Pairing a minibinder with the editing domain of threonyl-tRNA synthetase

An exposed beta strand offers backbone hydrogen bonds, but water can supply those too. A binder has to compete with that water while accommodating the oily and charged side chains nearby. This site, on a threonyl-tRNA synthetase editing domain-containing protein, presents just such a mixture.

The target sequence: MKLLMIYASRFAYQPMSKTLDDFTDETQGAEFEQVLVAFIHAEKQDEADPKGVEDKLLKNLKWAAKKNDTQKIVLHSFAHLAESKADAHFTKEIFDRVEVRLEKADYTTSQTPFGYFLDLDLQAPGISQARIFKGF

The starting 78-residue minibinder: GSSVSKAKAAFRAELKALQEVLSKPGKKGKFRLKSKKFASGFEENLSEEELEEVYSENAEFLRKYREQLEKLIKEDEQ

A model of the two together, with the target as the first chain:
């Protein structure tokens, strides 16, 4: 799994067009302040150890959010960080389980619309703790 | 096609360059990034032209991010 985490002073998105039919229609944009935005790429190899990958994803998200003094996390699928990609349904299931676990740990968690082209607007500090890349 | 393969290669080069910059320390400044048609990587039934555009738009996003970080890091070193 590849993970790019950006702490943003402001993050906004607008769904523009649907790219996958199997997932819920979402036409509403959203805006967040003081939020950790996670750009997440599930790789094909992750399908062999879904629990291990899920646990590592959760641990990194909580660590990065704490490092930036935020309880707000946005999960965004960005399957362009590696050569292979996991199945879309496998990826969405990890996102849904991690969201439940984050909410249970008192994080306010959201997901960007899955299977959409989005317009994005992101404002972030340049400090190294606000820009973290991980592979596991 | 070859144009898609070229756009994909350019995107991977930008990702690698960004990873190198992300490892560098920095303390000051802020940046803003905008992207239109930002792709999740799960796009079905795209033409070659559409797929090339997807890689080009995502490469531009990563390049703008890297360039803004490089500028901030350089300013912080002064």
């Amino acid at each position: 799994m590849k993970l790019l985490m950006i702490y943003a002073s402001r993050f906004a998105y607008q769904p523009m067009s649907k790219t996958l039919d199997d997932f819920t229609d979402e036409t509403q944009g959203a805006e967040f302040e003081q939020v950790l935005v996670a750009f997440i790429h599930a790789e094909k190899q992750d399908e062999a150890d879904p629990k291990g990958v899920e646990d590592k994803l959760l641990k990194n998200l909580k660590w990065a959010a704490k490092k930036n003094d935020t309880q707000k996390i946005v999960l965004h699928s960005f399957a362009h960080l590696a050569e292979s990609k996991a199945d879309a349904h496998f990826t969405k299931e990890i996102f849904d389980r991690v969201e439940v676990r984050l909410e249970k740990a008192d994080y306010t968690t959201s997901q960007t619309p899955f299977g959409y082209f989005l317009d994005l607007d992101l404002q972030a500090p340049g400090i190294s703790q606000a820009r973290i890349f991980k592979g596991f | 096609g070859s144009s898609v393969s070229k756009a994909k290669a350019a995107f991977r080069a930008e990702l690698k360059a960004l990873q190198e910059v992300l490892s560098k320390p920095g303390k000051k400044g802020k940046f803003r990034l905008k992207s239109k048609k930002f792709a999740s990587g799960f796009e079905e039934n795209l033409s070659e032209e559409e797929l090339e555009e997807v890689y080009s738009e995502n490469a531009e996003f990563l390049r703008k991010y890297r360039e803004q970080l490089e500028k901030l890091i350089k300013e912080d070193e002064q």

None of these binders was made or assayed, so every structure and binding effect is a prediction. Each variant applied swaps to the parent, the best design so far. Swapped residues always belong to the binder.

The first variant was L22->D + F38->K. L22 had rested against target R131, while F38, on the second strand, sat among the target's F39, H76, F78 and L120. The pair was predicted to weaken binding greatly. No reliable complex emerged, plausibly because charges are costly to bury where oily side chains had been.

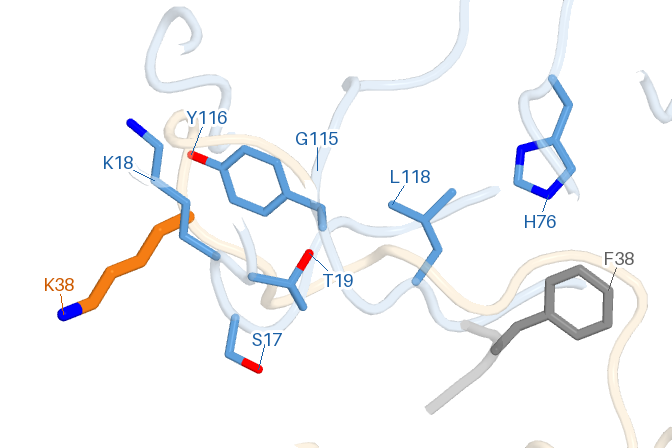
F38->K overlaid on the parent's pose, with the old side chain gray, the new one orange, and target residues including H76, Y116 and L118 blue. These views use one predicted model apiece and draw its polar contacts as dashes; the text counts only contacts that most of the models share.

F31->R + K34->L altered the first strand, where F31 had covered target L122, A124, P125 and G126, and K34 had touched target D121. This was a far poorer predicted binder, with no dependable placement. Losing either the aromatic cover or a lysine beside an acid could have been responsible.

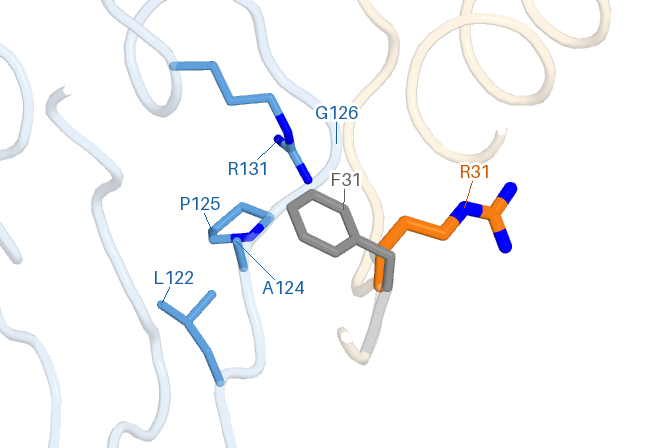
F31->R beside target L122, A124, P125 and G126.

Next came G29->Y + R32->T + K36->A. G29 had shared a backbone hydrogen bond with target G126, R32 had formed a salt bridge with target D121, and K36 had touched target D119. Predicted binding fell sharply, leaving the new contacts uncertain. The loop may have needed glycine's flexibility, though no swap was isolated.

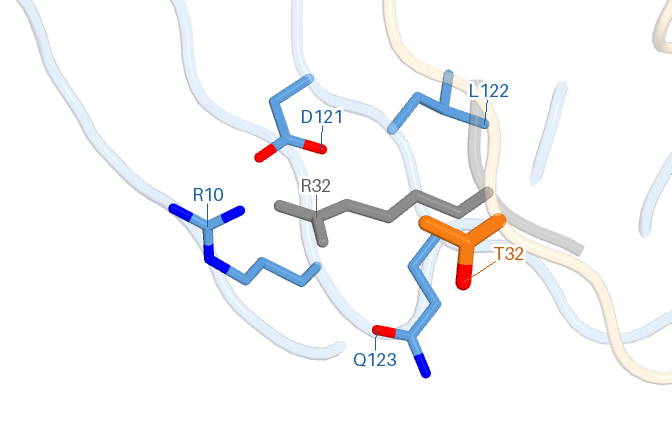
R32->T near target R10, D121 and Q123.

F11->Y + F38->M + Y65->F changed three aromatics. Helical F11 and Y65 had met target H80 and I6, respectively, and F38 had occupied the patch around target F78. The variant was expected to be a stronger binder and became the parent. Y11 added a hydrogen bond to the backbone of target H80, M38 retained target F78 and L120, and F65 reached target L4 as well as I6. Adding a hydroxyl where it had a partner and removing one near oily residues may both have helped.

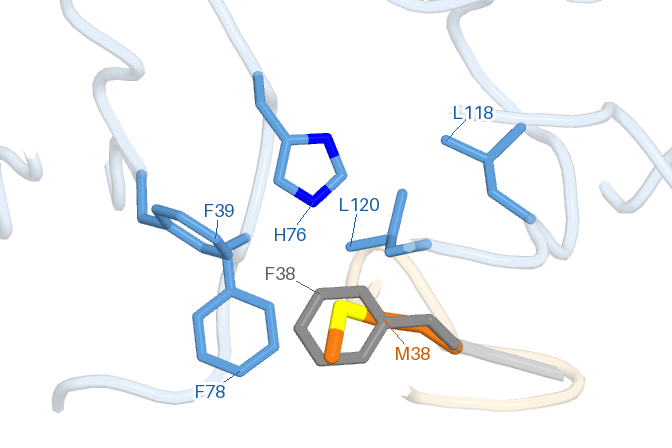
F38->M among target F39, H76, F78, L118 and L120.

In A39->M + L69->D, the second-strand alanine had touched target F117 and the helical leucine had leaned on target R131. The result was a much poorer predicted binder without a trustworthy pose. Aspartate might seem a natural partner for arginine, but it may have been a poor substitute for leucine's nonpolar contact.

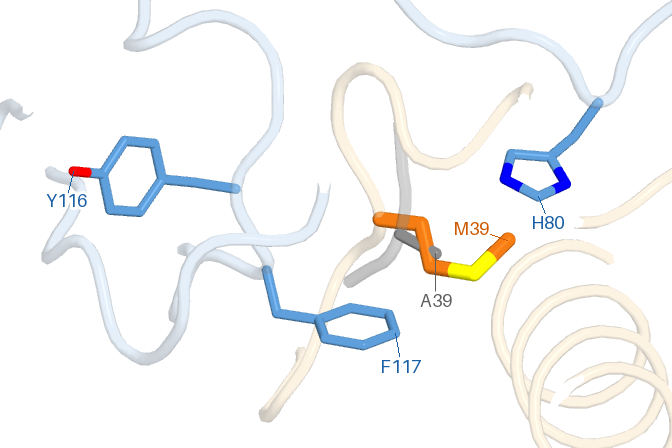
A39->M near target H80, Y116 and F117.

G26->Y + L33->F + F42->A followed. G26 and L33 had made backbone bonds to target S128 and L122, while loop residue F42 nestled among the target's L20, A79, A88, T91 and F114. Binding was predicted to weaken drastically, and the arrangement was uncertain. Added bulk at the backbone contacts or lost loop packing could explain it.

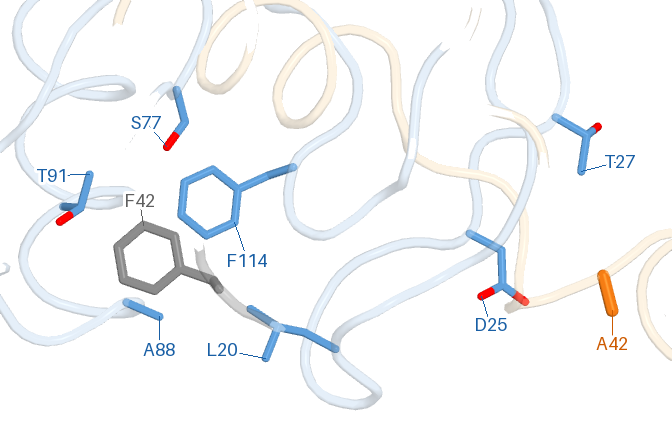
F42->A overlaid on the parent's pose, near target L20, A88, T91 and F114.

K37->R + A39->L + E43->V replaced three residues in and around the second strand, all of which had touched target F117. This was expected to be a far weaker binder. It could not be placed reliably, so the contacts offered no explanation.

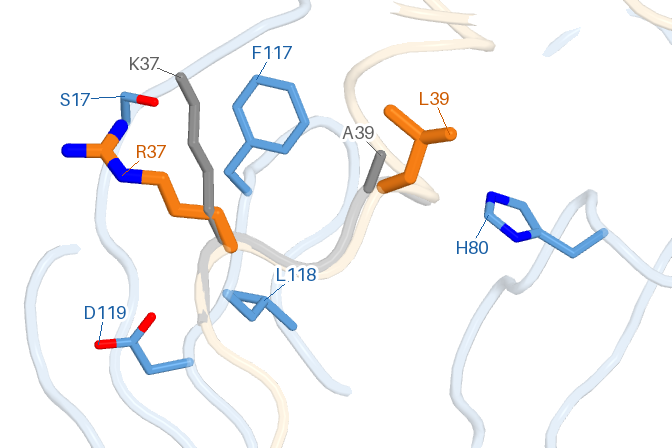
K37->R + A39->L beside target H80, F117, L118 and D119.

Before K30->L + L33->N + A39->K, K30 had only grazed the target around P125, L33 had paired with target L122, and A39 had met target F117. The swaps were predicted to weaken binding severely, and no convincing complex formed. Asparagine's low preference for strands may have contributed.

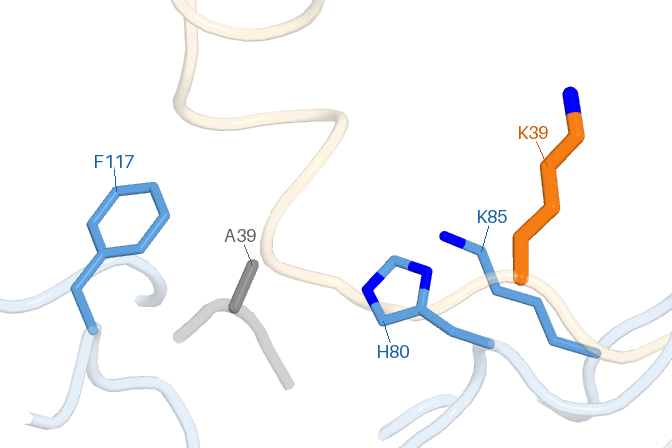
A39->K overlaid on the parent's pose, near target H80, K85 and F117.

F61->Y + L69->I changed the second helix where it touched target F39 and R131. It was a much poorer predicted binder. I69 still reached target R131, but Y61 had no steady partner, and the hydrogen bonds from binder Y11 and G26 disappeared. The added hydroxyl perhaps suited its nonpolar surroundings badly.

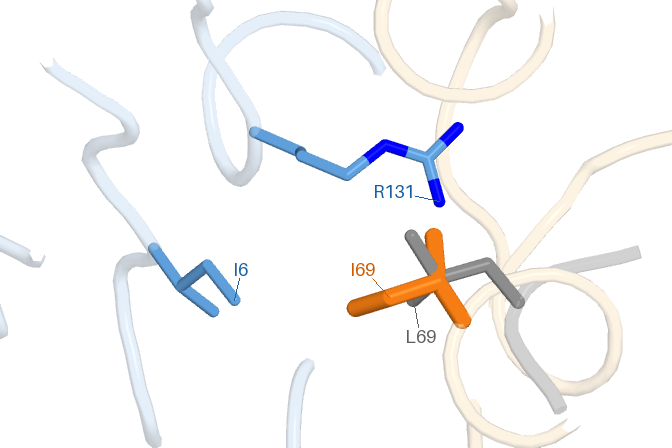
L69->I near target I6 and R131, with the parent overlaid on the new pose.

In L22->F + L33->M + S40->Y, L22 had contacted target L4, R131 and F133, while L33 and S40 had made backbone bonds to target L122 and A79. A far weaker binder was expected, with its position unresolved. The new rings may have crowded the interface.

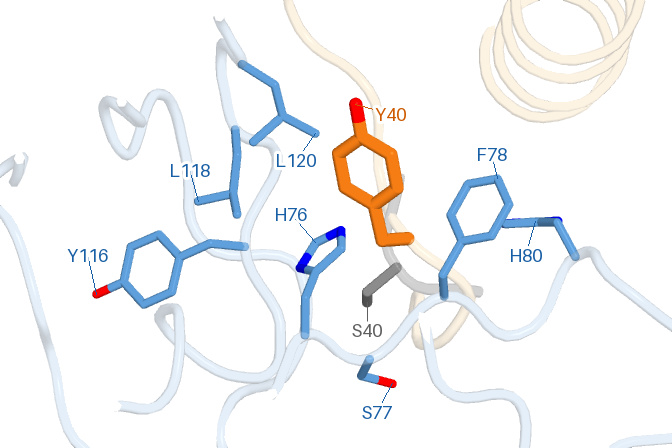
S40->Y among target H76, S77, F78 and Y116.

M38->L + G41->N + E44->N reworked the second strand and following loop. M38 had touched target F78 and L120, G41's backbone had bonded to target H80 and K85, and E44 had met target T19 and L20. Predicted binding weakened greatly. In a shifted pose, L38 lost target F78, N41 bonded to target S77, and N44 to target K85. Binder R12 also lost its salt bridge to target E83, suggesting that the new bonds came at a wider cost.

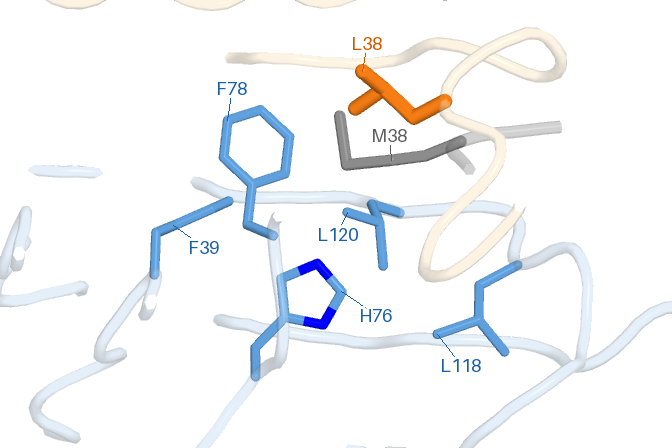
M38->L among target F39, H76, F78, L118 and L120.

L22->Y + K28->I + V54->F involved L22's contacts with target L4, R131 and F133, K28's faint brush with target G126 and I127, and helical V54's contact with target F117. This was a far poorer predicted binder, lacking a credible pose. Aromatics may have been too large for the helical positions.

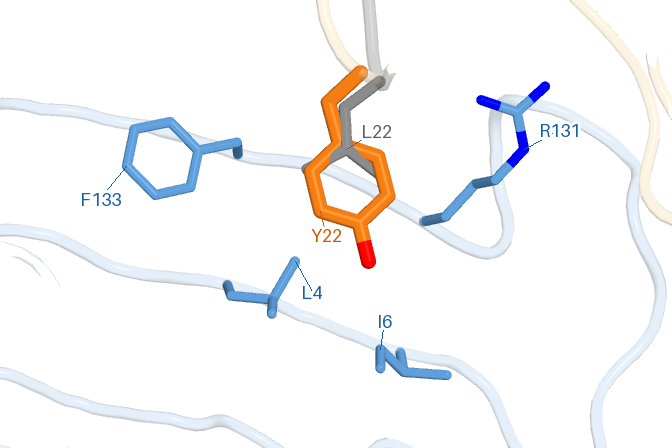
L22->Y overlaid on the parent's pose, near target L4, I6, R131 and F133.

P25->W + K27->F + F42->H changed only loops. P25 and K27 had skimmed the target near S128 and I127, while F42 lay against target L20, A88 and F114. Much weaker binding was predicted, with no reliable geometry. Histidine may have been too polar there, or the large rings may have disturbed the other loop.

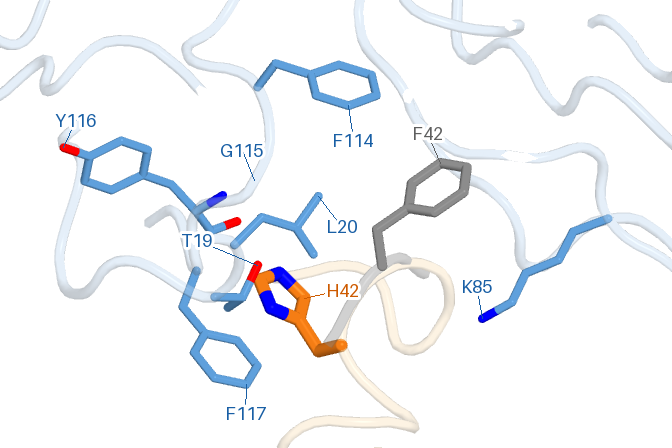
F42->H overlaid on the parent's pose, near target T19, L20, K85 and F114.

F42->P + L62->F removed that same ring from beside target F114 and replaced a second-helix leucine that had no steady target contact. The pair was predicted to strengthen binding and was carried forward. P42 sat against target K85, A88 and F114, and F62 reached target F78 and L81, although binder K37 lost its backbone bonds to the target. Proline may have set the loop's shape while phenylalanine extended the oily interface, but their contributions could not be separated.

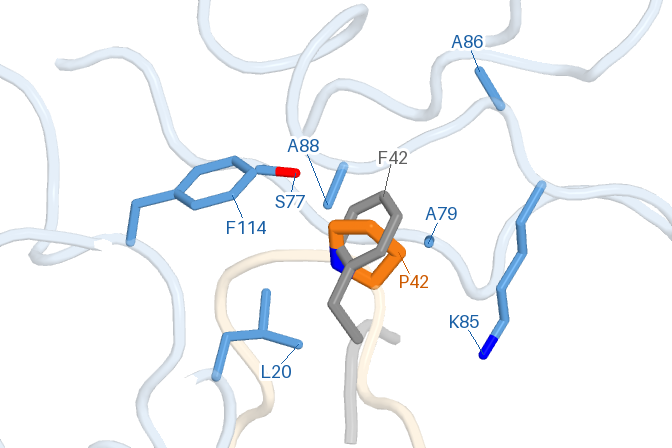
F42->P near target L20, K85, A88 and F114.

In R32->S + K37->R + A39->L, R32 had bridged to target D121 while sitting near the like-charged target R10, and the other two had touched target F117. Predicted binding was essentially unchanged, so the parent stayed. S32 scarcely reached the target, R37 regained a backbone bond to target L118, and L39 contacted target T19, H80 and F117. Gains may have balanced losses. The earlier setback with K37->R + A39->L therefore probably involved E43->V or the different parent.

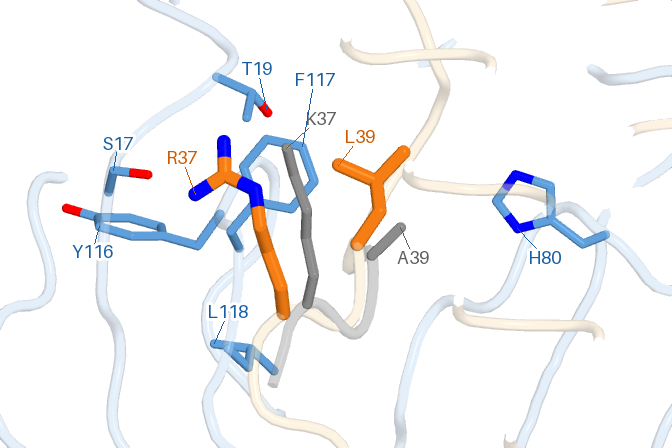
K37->R + A39->L beside target T19, H80, F117 and L118.

Before L33->I + E43->D, L33 had lain against target L122, and E43 had engaged target H80 and K85. The variant was expected to be a much weaker binder. D43 kept the hydrogen bond and salt bridge, but it and I33 both lost packing, and binder M38 lost target F39 and L118. Small changes in branching and reach may have loosened the fit, despite restored backbone bonds from binder K37.

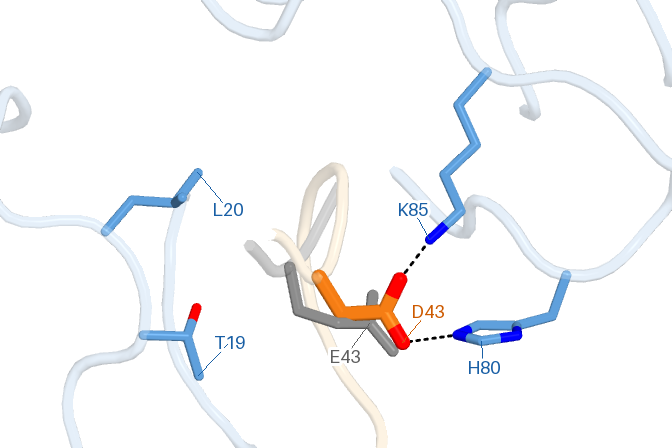
E43->D near target T19, L20, H80 and K85.

The best design carried F11->Y + F38->M + F42->P + L62->F + Y65->F. It was a far better predicted binder than the start, with a confidently modelled interface.

Its sequence: GSSVSKAKAAYRAELKALQEVLSKPGKKGKFRLKSKKMASGPEENLSEEELEEVYSENAEFFRKFREQLEKLIKEDEQ

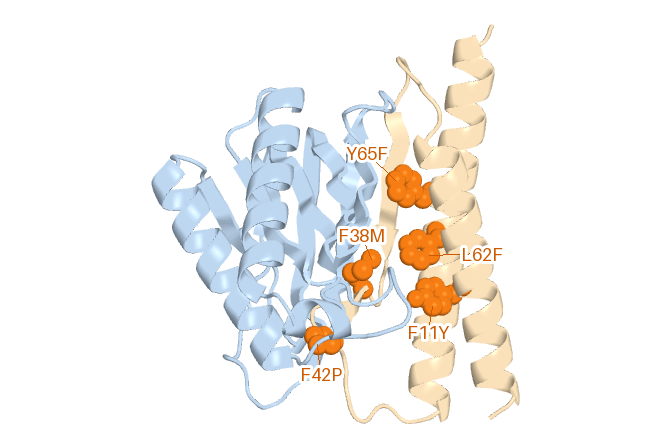
The final complex, with the target pale blue, the binder pale orange, and side chains changed from the start as orange spheres.

The predictions favored a binder strand whose residues 31, 33 and 35 paired with the backbone of target A124, L122 and L120, preceded by glycines at 26 and 29. They also favored nonpolar cover: binder M38, F61 and F62 around target F39 and F78, binder F31 over target P125, binder F65 on target I6, and leucines 22 and 69 against target R131. Near target H80 and K85, the preferred binder offered Y11's hydroxyl, a glycine-proline pair at 41 and 42, and E43's long acidic side chain.

Because swaps always came in groups, the warnings are tentative. The predictions argued against putting charges or hydroxyls into oily contacts, replacing interface glycines, or adding rings at binder positions 22 and 40. Every variant that replaced binder L33 also fared badly, suggesting that this target calls for closely fitted side chains as well as backbone pairing.